Edits to a nanobody against a Nif11 domain-containing protein

The nanobody covers a mostly helical surface of a Nif11 domain-containing protein from a Planctomycetaceae bacterium, where acidic side chains lie beside aromatic and other nonpolar ones. All structures and effects on binding described here are computed, and none has been tested by experiment.

Target sequence: MLTNAELKTLAAAVRYASAHYDLKDARQQEEVAHLVQRYGYDRIGEIARAQAVCFPSADCEHGYSEDDHVEDTVSAVFCCLDG

Starting nanobody: QVQLVESGGGLVQAGDSLRLSCAASGRTSRYYPMGWFRQALGKEREFVAVISWSGRSTYYTDSVKGRFTISRDNAKNTVYLQMNSLKPEDTAVYYCARAGPGRLLLIGKSNEADYWGQGTQVTVSS

Backbone model:
């Protein structure tokens, strides 16, 4: 079970990724990596996807849906941990 | 470190089908958008297709829509391009690419890919 503090930490990363398709800095990357190490990609991915629904795209482009935005948001959270 | 290796290219006749494969070496390609580009002799490399990390979203350039299908098998770390109803204008070197984070829409922006394969030649004769 993620704590309320852990959920808040993940939500901040998801919010930043939804706007920038990146994580804010090395500290945020470390925080998310720690959560993934503790709970696993599947659990963190499930929660991140649910949180991403709360941060809709500011601008829609041709053929790009909110579901696509959620896809890209979760991808960005995990891709920034690749190393 | 990621290496992308394309295979499945060859010489075929117009109307034939061909399936390209892109095997990725690396532990984390699962969470990346993946795509195909092609470059005909004397032309700039152009976008063909892209698939999201989960496979839920796909996009195609207009000239291949309805004929080509991109898919992925994350257990095999492989991305495919099924090419049906091939035409001489599909003749090109086909490149597999792994997008950067959040870059599902690589349309017209080949510089948005982090890794590229060496390419596989597809030649379609009439």
């Amino acid at each position: 079970m993620l704590t309320n503090a852990e959920l808040k930490t993940l939500a901040a990363a998801v919010r930043y990724a939804s706007a920038h398709y990146d994580l804010k800095d090395a500290r945020q990357q470390e925080e998310v990596a720690h959560l993934v190490q503790r709970y696993g990609y599947d659990r963190i991915g499930e929660i991140a996807r649910a949180q991403a629904v709360c941060f809709p795209s500011a601008d829609c482009e041709h053929g790009y849906s909110e579901d696509d935005h959620v896809e890209d948001t979760v991808s960005a959270v995990f891709c920034c941990l690749d190393g | 470190q990621v290496q992308l290796v394309e295979s499945g290219g060859g010489l075929v006749q117009a109307g034939d089908s061909l399936r390209l494969s892109c095997a990725a070496s690396g532990r984390t390609s699962r969470y990346y958008p993946m795509g195909w580009f092609r470059q005909a002799l004397g032309k700039e490399r152009e976008f063909v297709a892209v698939i999201s990390w989960s496979g839920r979203s796909t996009y195609y350039t207009d000239s291949v829509k309805g004929r080509f299908t991109i898919s992925r098998d994350n257990a095999k770390n492989t991305v495919y391009l099924q090419m049906n109803s091939l035409k001489p204008e599909d003749t090109a070197v086909y490149y597999c690419a792994r997008a950067g984070p959040g870059r599902l829409l690589l349309i017209g922006k080949s510089n948005e890919a982090d890794y590229w394969g060496q390419g596989t030649q597809v030649t379609v004769s009439s």

Numbering runs sequentially along each chain, without an antibody scheme. Every edit is in the nanobody, and each mutant is built on and compared with the best design so far, initially the starting sequence.

1. S54Y replaces a CDR2 serine hydrogen-bonded to target E71, and G102H a CDR3 glycine grazing target Y21, D72, S75 and A76. The pair is predicted to diminish binding and is dropped. No reliable bound structure emerges, so crowding by either ring is only a guess.

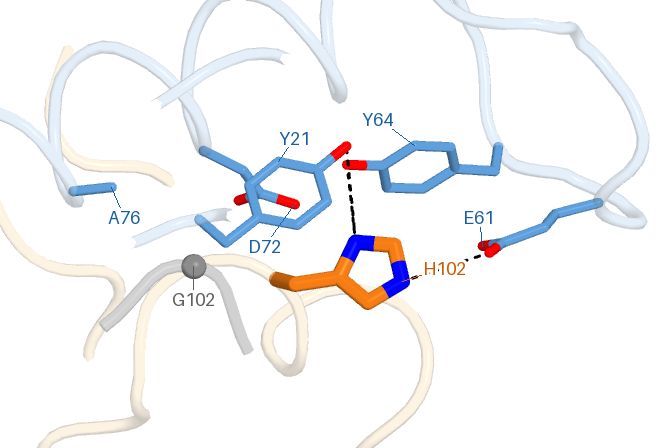
G102H near target Y21, D72 and A76, with the old side chain gray, the new one orange and target residues blue. Throughout, dashed lines are the polar contacts of just the one model drawn; the text goes by what most predictions agree on, which may be fewer bonds.

2. T28L changes a CDR1 threonine that brushes target D82, and Y59H a CDR2 tyrosine that contacts and hydrogen-bonds to target D68 and the G63 backbone. Computed binding goes up sharply, and both edits are kept. L28 rests against D82, while H59 holds D68 but releases G63; nanobody W53 loses one hydrogen bond to target E71. Added contact at 28 or a better fit at 59 could be responsible.

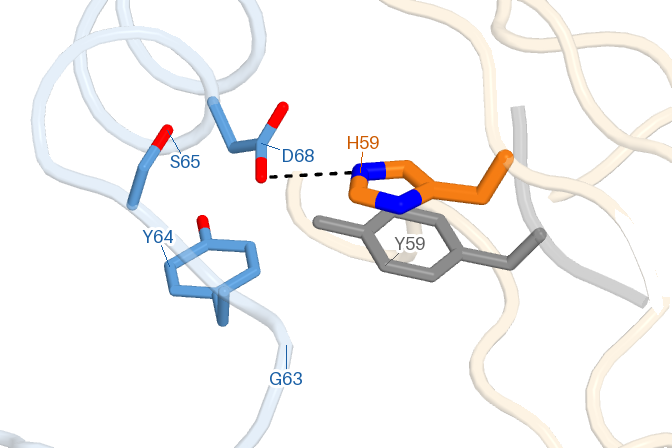
Y59H beside target G63, Y64 and D68.

3. Y32M alters a CDR1 tyrosine lying against target C79, and R56L a CDR2 arginine touching target E71 and the like-charged R49. The combination is predicted to be neutral and is not adopted. M32 adds target S75, L56 keeps only E71, and nanobody W53 loses contact with S75. Relief of charge repulsion may be offset by lost contact.

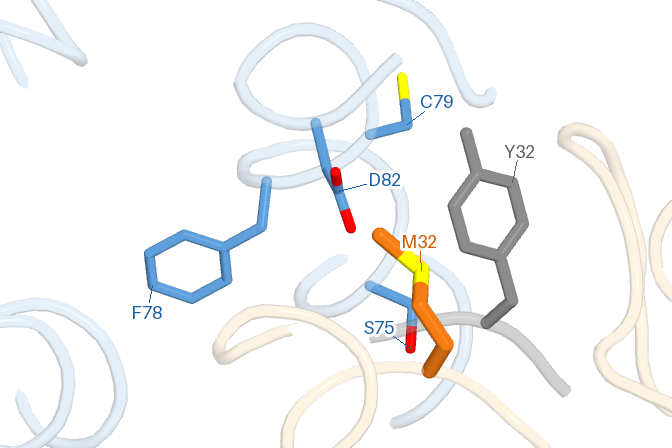
Y32M with target S75, C79 and D82.

4. L28F enlarges the leucine at target D82, while Y31F removes the hydroxyl from a CDR1 ring nestled against target Y41 and F78. This mutant is expected to be a stronger binder and becomes the best design so far. F28 also reaches target L81, and F31 retains its aromatic neighbors and backbone hydrogen bond to target S75. Broader nonpolar contact is a plausible reason.

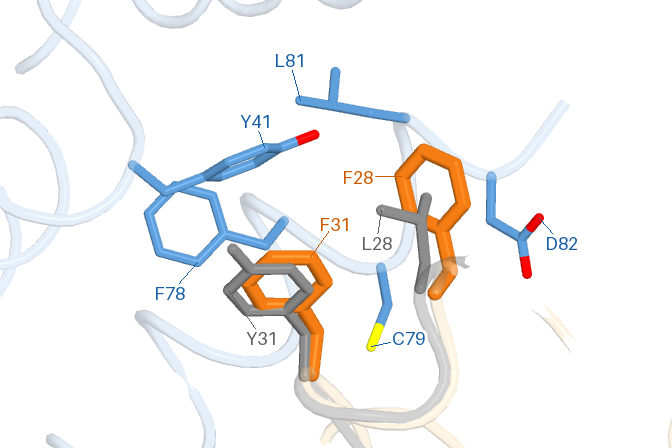
L28F and Y31F among target Y41, F78, L81 and D82.

5. In CDR2, G55F replaces a glycine skimming target E71, and S57Y a serine hydrogen-bonded to target D68. These edits are computed to be strongly unfavorable and are discarded. The complex cannot be modeled with confidence; perhaps the loop lacks room for one or both rings.

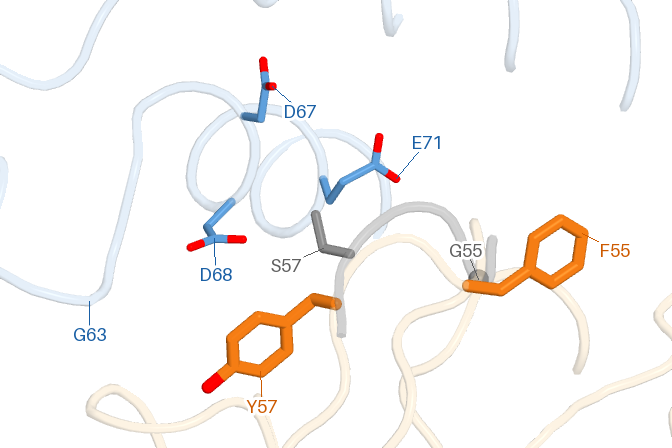
G55F and S57Y near target D67, D68 and E71.

6. F28Y adds a hydroxyl to the ring on target L81 and D82. W53N shrinks a CDR2 tryptophan that spans target E71, V74, S75 and F78 and hydrogen-bonds to the E71 backbone. Computed binding falls steeply, so neither stays. Y28 gains a hydrogen bond to target Y41, but N53 retains only S75. Losing the broad indole surface probably outweighs that gain.

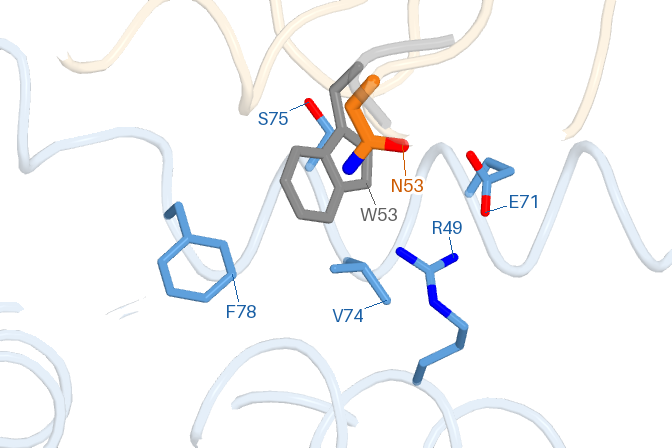
W53N facing target E71, V74, S75 and F78.

7. L105I and I107L swap isomers in CDR3, where L105 touches target Y64 and I107 has no lasting target contact. Predicted binding is essentially unchanged, and the earlier design stands. I105 still meets Y64 and L107 finds no steady partner, suggesting that branching matters little here.

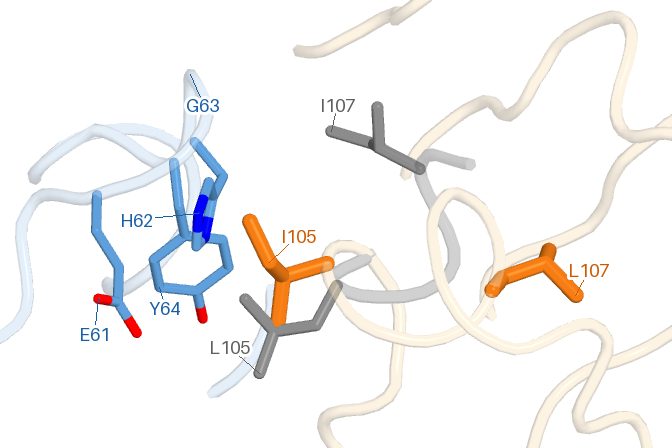
L105I and I107L near target H62, G63 and Y64.

8. F31W expands the ring against target Y41 and F78, and S52R replaces a CDR2 serine hydrogen-bonded to target E71. Together they are predicted to be highly deleterious and are set aside. W31 keeps its partners and R52 forms salt bridges with target D68 and D72, but the E71 hydrogen bond disappears. Nanobody W53, R56 and L104 lose contact with target F78, E71 and D68, respectively. Despite some new contacts, the extra bulk may unseat neighboring residues.

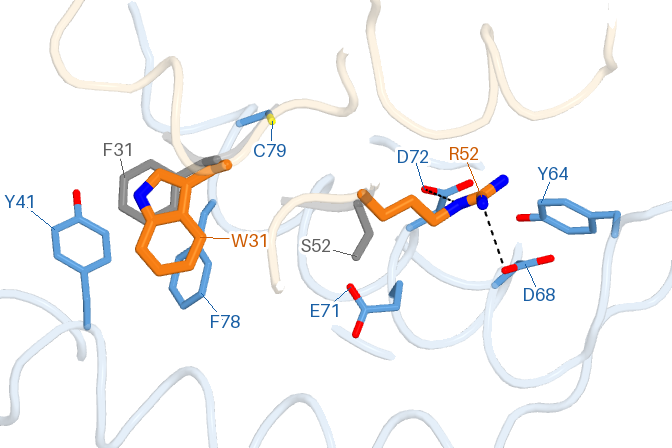
F31W and S52R with target Y41, D68, D72 and F78.

9. F28P removes the ring covering target L81 and D82, and G102A adds a methyl to the glycine just reaching target Y21 and D72. A much weaker binder is expected, and the mutant is abandoned. A102 meets target S75 and A76, but P28 has no steady contact, and nanobody Y32 loses a hydrogen bond to D82. A loosened CDR1 could explain this, though A102 may contribute.

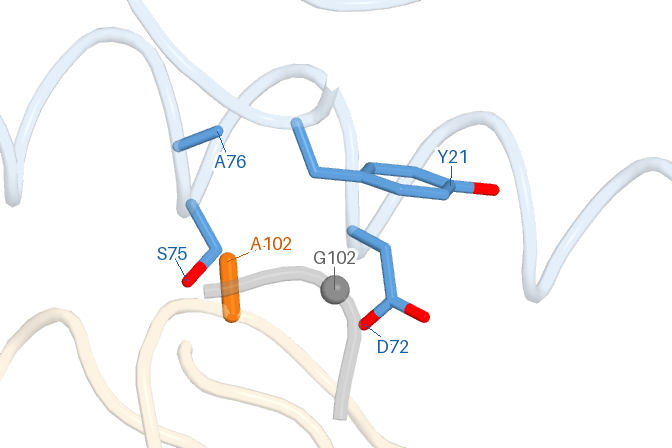
G102A near target D72, S75 and A76.

10. F28H makes the ring on target L81 and D82 polar, while G55K lengthens the residue at the fringe of target E71. Computed binding goes down, and the edits are left behind. H28 only brushes D82, nanobody Y32 again loses its bond to D82, and K55 forms no salt bridge. Histidine seems a poor substitute against nonpolar L81.

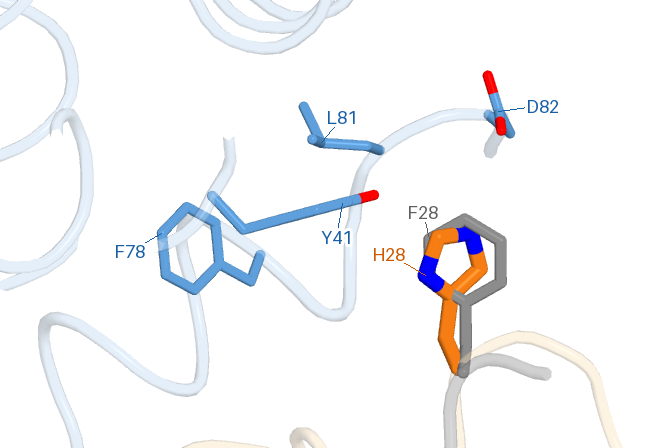
F28H beside target L81 and D82.

11. F31L replaces the ring next to target Y41 and F78. L104Q changes a CDR3 leucine that leans on target D68 and hydrogen-bonds through its backbone to target D72. This pairing is predicted to diminish binding greatly and is not retained. L31 keeps the same partners, but Q104 shifts to target Y21, and nanobody P101 and L105 leave target A76 and Y64. Nanobody R30 gains a salt bridge to target D42, apparently too little to offset a displaced CDR3 or the missing ring.

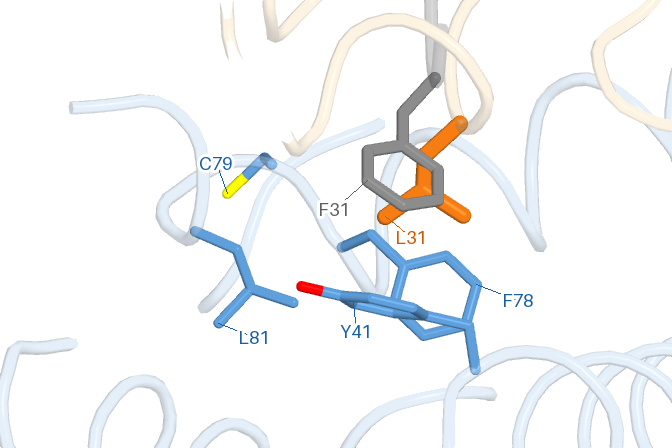
F31L against target Y41 and F78.

12. R56K keeps a positive charge beside target R49 and E71, and L104H replaces the leucine engaging target D68 and D72. The predicted effect is neutral, leaving the best design so far in place. K56 mirrors the arginine's contacts, whereas H104 merely grazes target Y64 and D72. The leucine's contacts may therefore be dispensable, and their loss alone is unlikely to explain mutant 11.

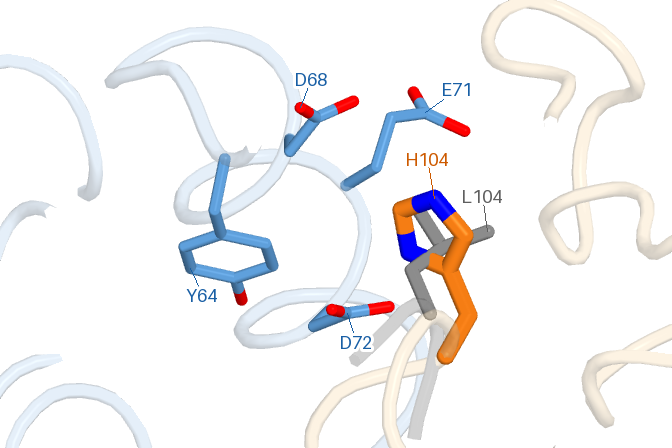
L104H near target Y64, D68 and D72.

13. Y32D replaces the tyrosine that touches target C79 and hydrogen-bonds to target D82; S54V removes the hydroxyl bonded to target E71. Computed binding drops heavily, and both are rejected. No dependable binding mode is found, though repulsion from D82 and the missing hydroxyl are reasonable suspects.

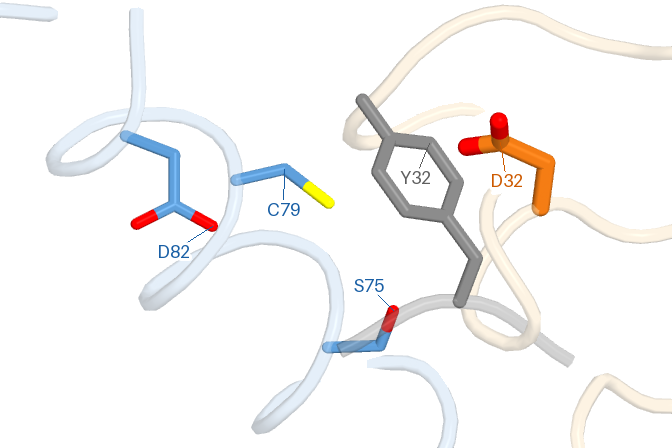
Y32D with target C79 and D82.

14. W53Q replaces the tryptophan stretching from target E71 to F78, and S57F the serine bonded to target D68. The mutant is expected to be a far weaker binder and goes no further. Its position on the target is uncertain, but the result echoes mutants 5 and 6, which also put a ring at 57 or removed W53.

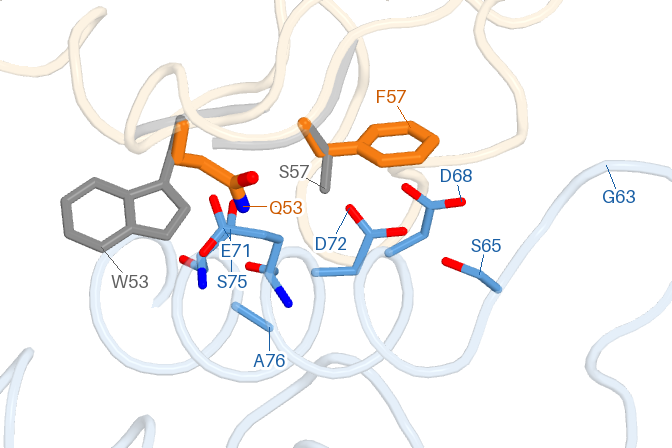
W53Q and S57F, laid onto the earlier design's pose, near target D68, E71 and S75.

15. G55A and S57T each add a methyl group, to the glycine bordering target E71 and the serine bonded to target D68. They are predicted to boost binding and are carried forward. A55 remains peripheral, while T57 preserves the hydrogen bond and fits against target D67 and D68. Threonine probably adds contact without crowding, although alanine might also steady the loop.

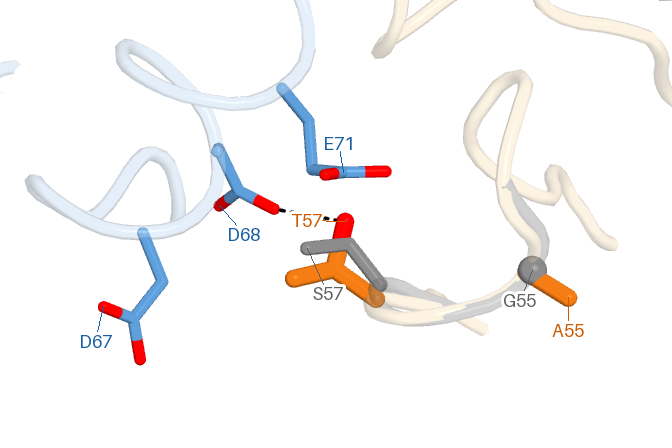
G55A and S57T beside target D67, D68 and E71.

16. F31N replaces the ring against target Y41 and F78, and P101T a CDR3 proline seated on target A76 and C79. The changes are computed to be very unfavorable and are not kept. N31 hydrogen-bonds to the F78 backbone but loses Y41, T101 only skims target Y21, and nanobody Y32 releases target D82. New contact between nanobody R103 and Y21 apparently cannot replace the lost nonpolar contacts.

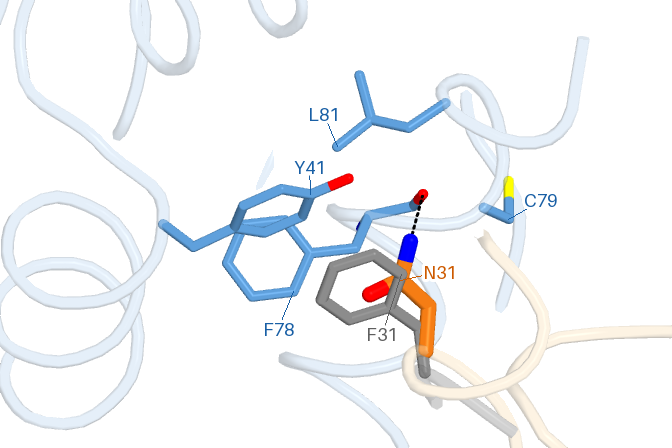
F31N near target Y41 and F78.

The best design overall is mutant 15, which differs from the start by T28F, Y31F, G55A, S57T and Y59H. Its interface is modeled with confidence, and it is predicted to bind far more strongly than the starting nanobody.

Final nanobody: QVQLVESGGGLVQAGDSLRLSCAASGRFSRFYPMGWFRQALGKEREFVAVISWSARTTHYTDSVKGRFTISRDNAKNTVYLQMNSLKPEDTAVYYCARAGPGRLLLIGKSNEADYWGQGTQVTVSS

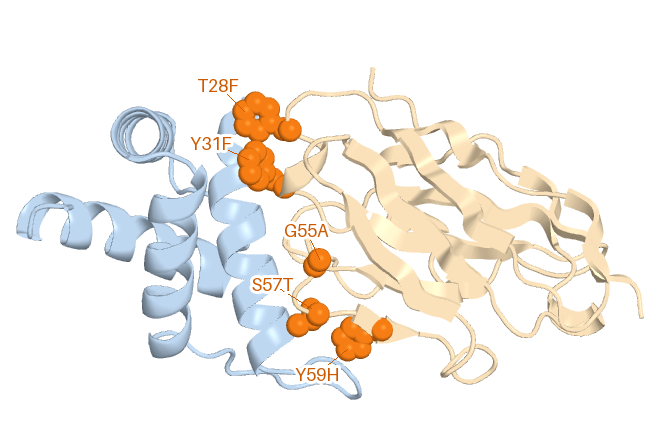
The final complex, with the target pale blue, the nanobody pale orange and side chains that differ from the start as orange spheres.

Because edits came in pairs, preferences at single positions remain inferences. The predictions favor nonpolar rings over the target's hydrophobic surface: nanobody F28 at L81, F31 at Y41 and F78, and W53 across V74 and F78, with P101 on A76 and C79. For the target's acids, they favor compact hydrogen-bonding side chains: nanobody S52 and S54 at E71, and T57 and H59 at D68. Nanobody positions 32, 56, 104, 105 and 107 accept some substitutions. The predictions argue against bulk at 52, 54 or 57, enlarging G102, an acid at 32, and small or polar replacements for the rings at 28, 31 and 53, even when new hydrogen bonds or salt bridges form.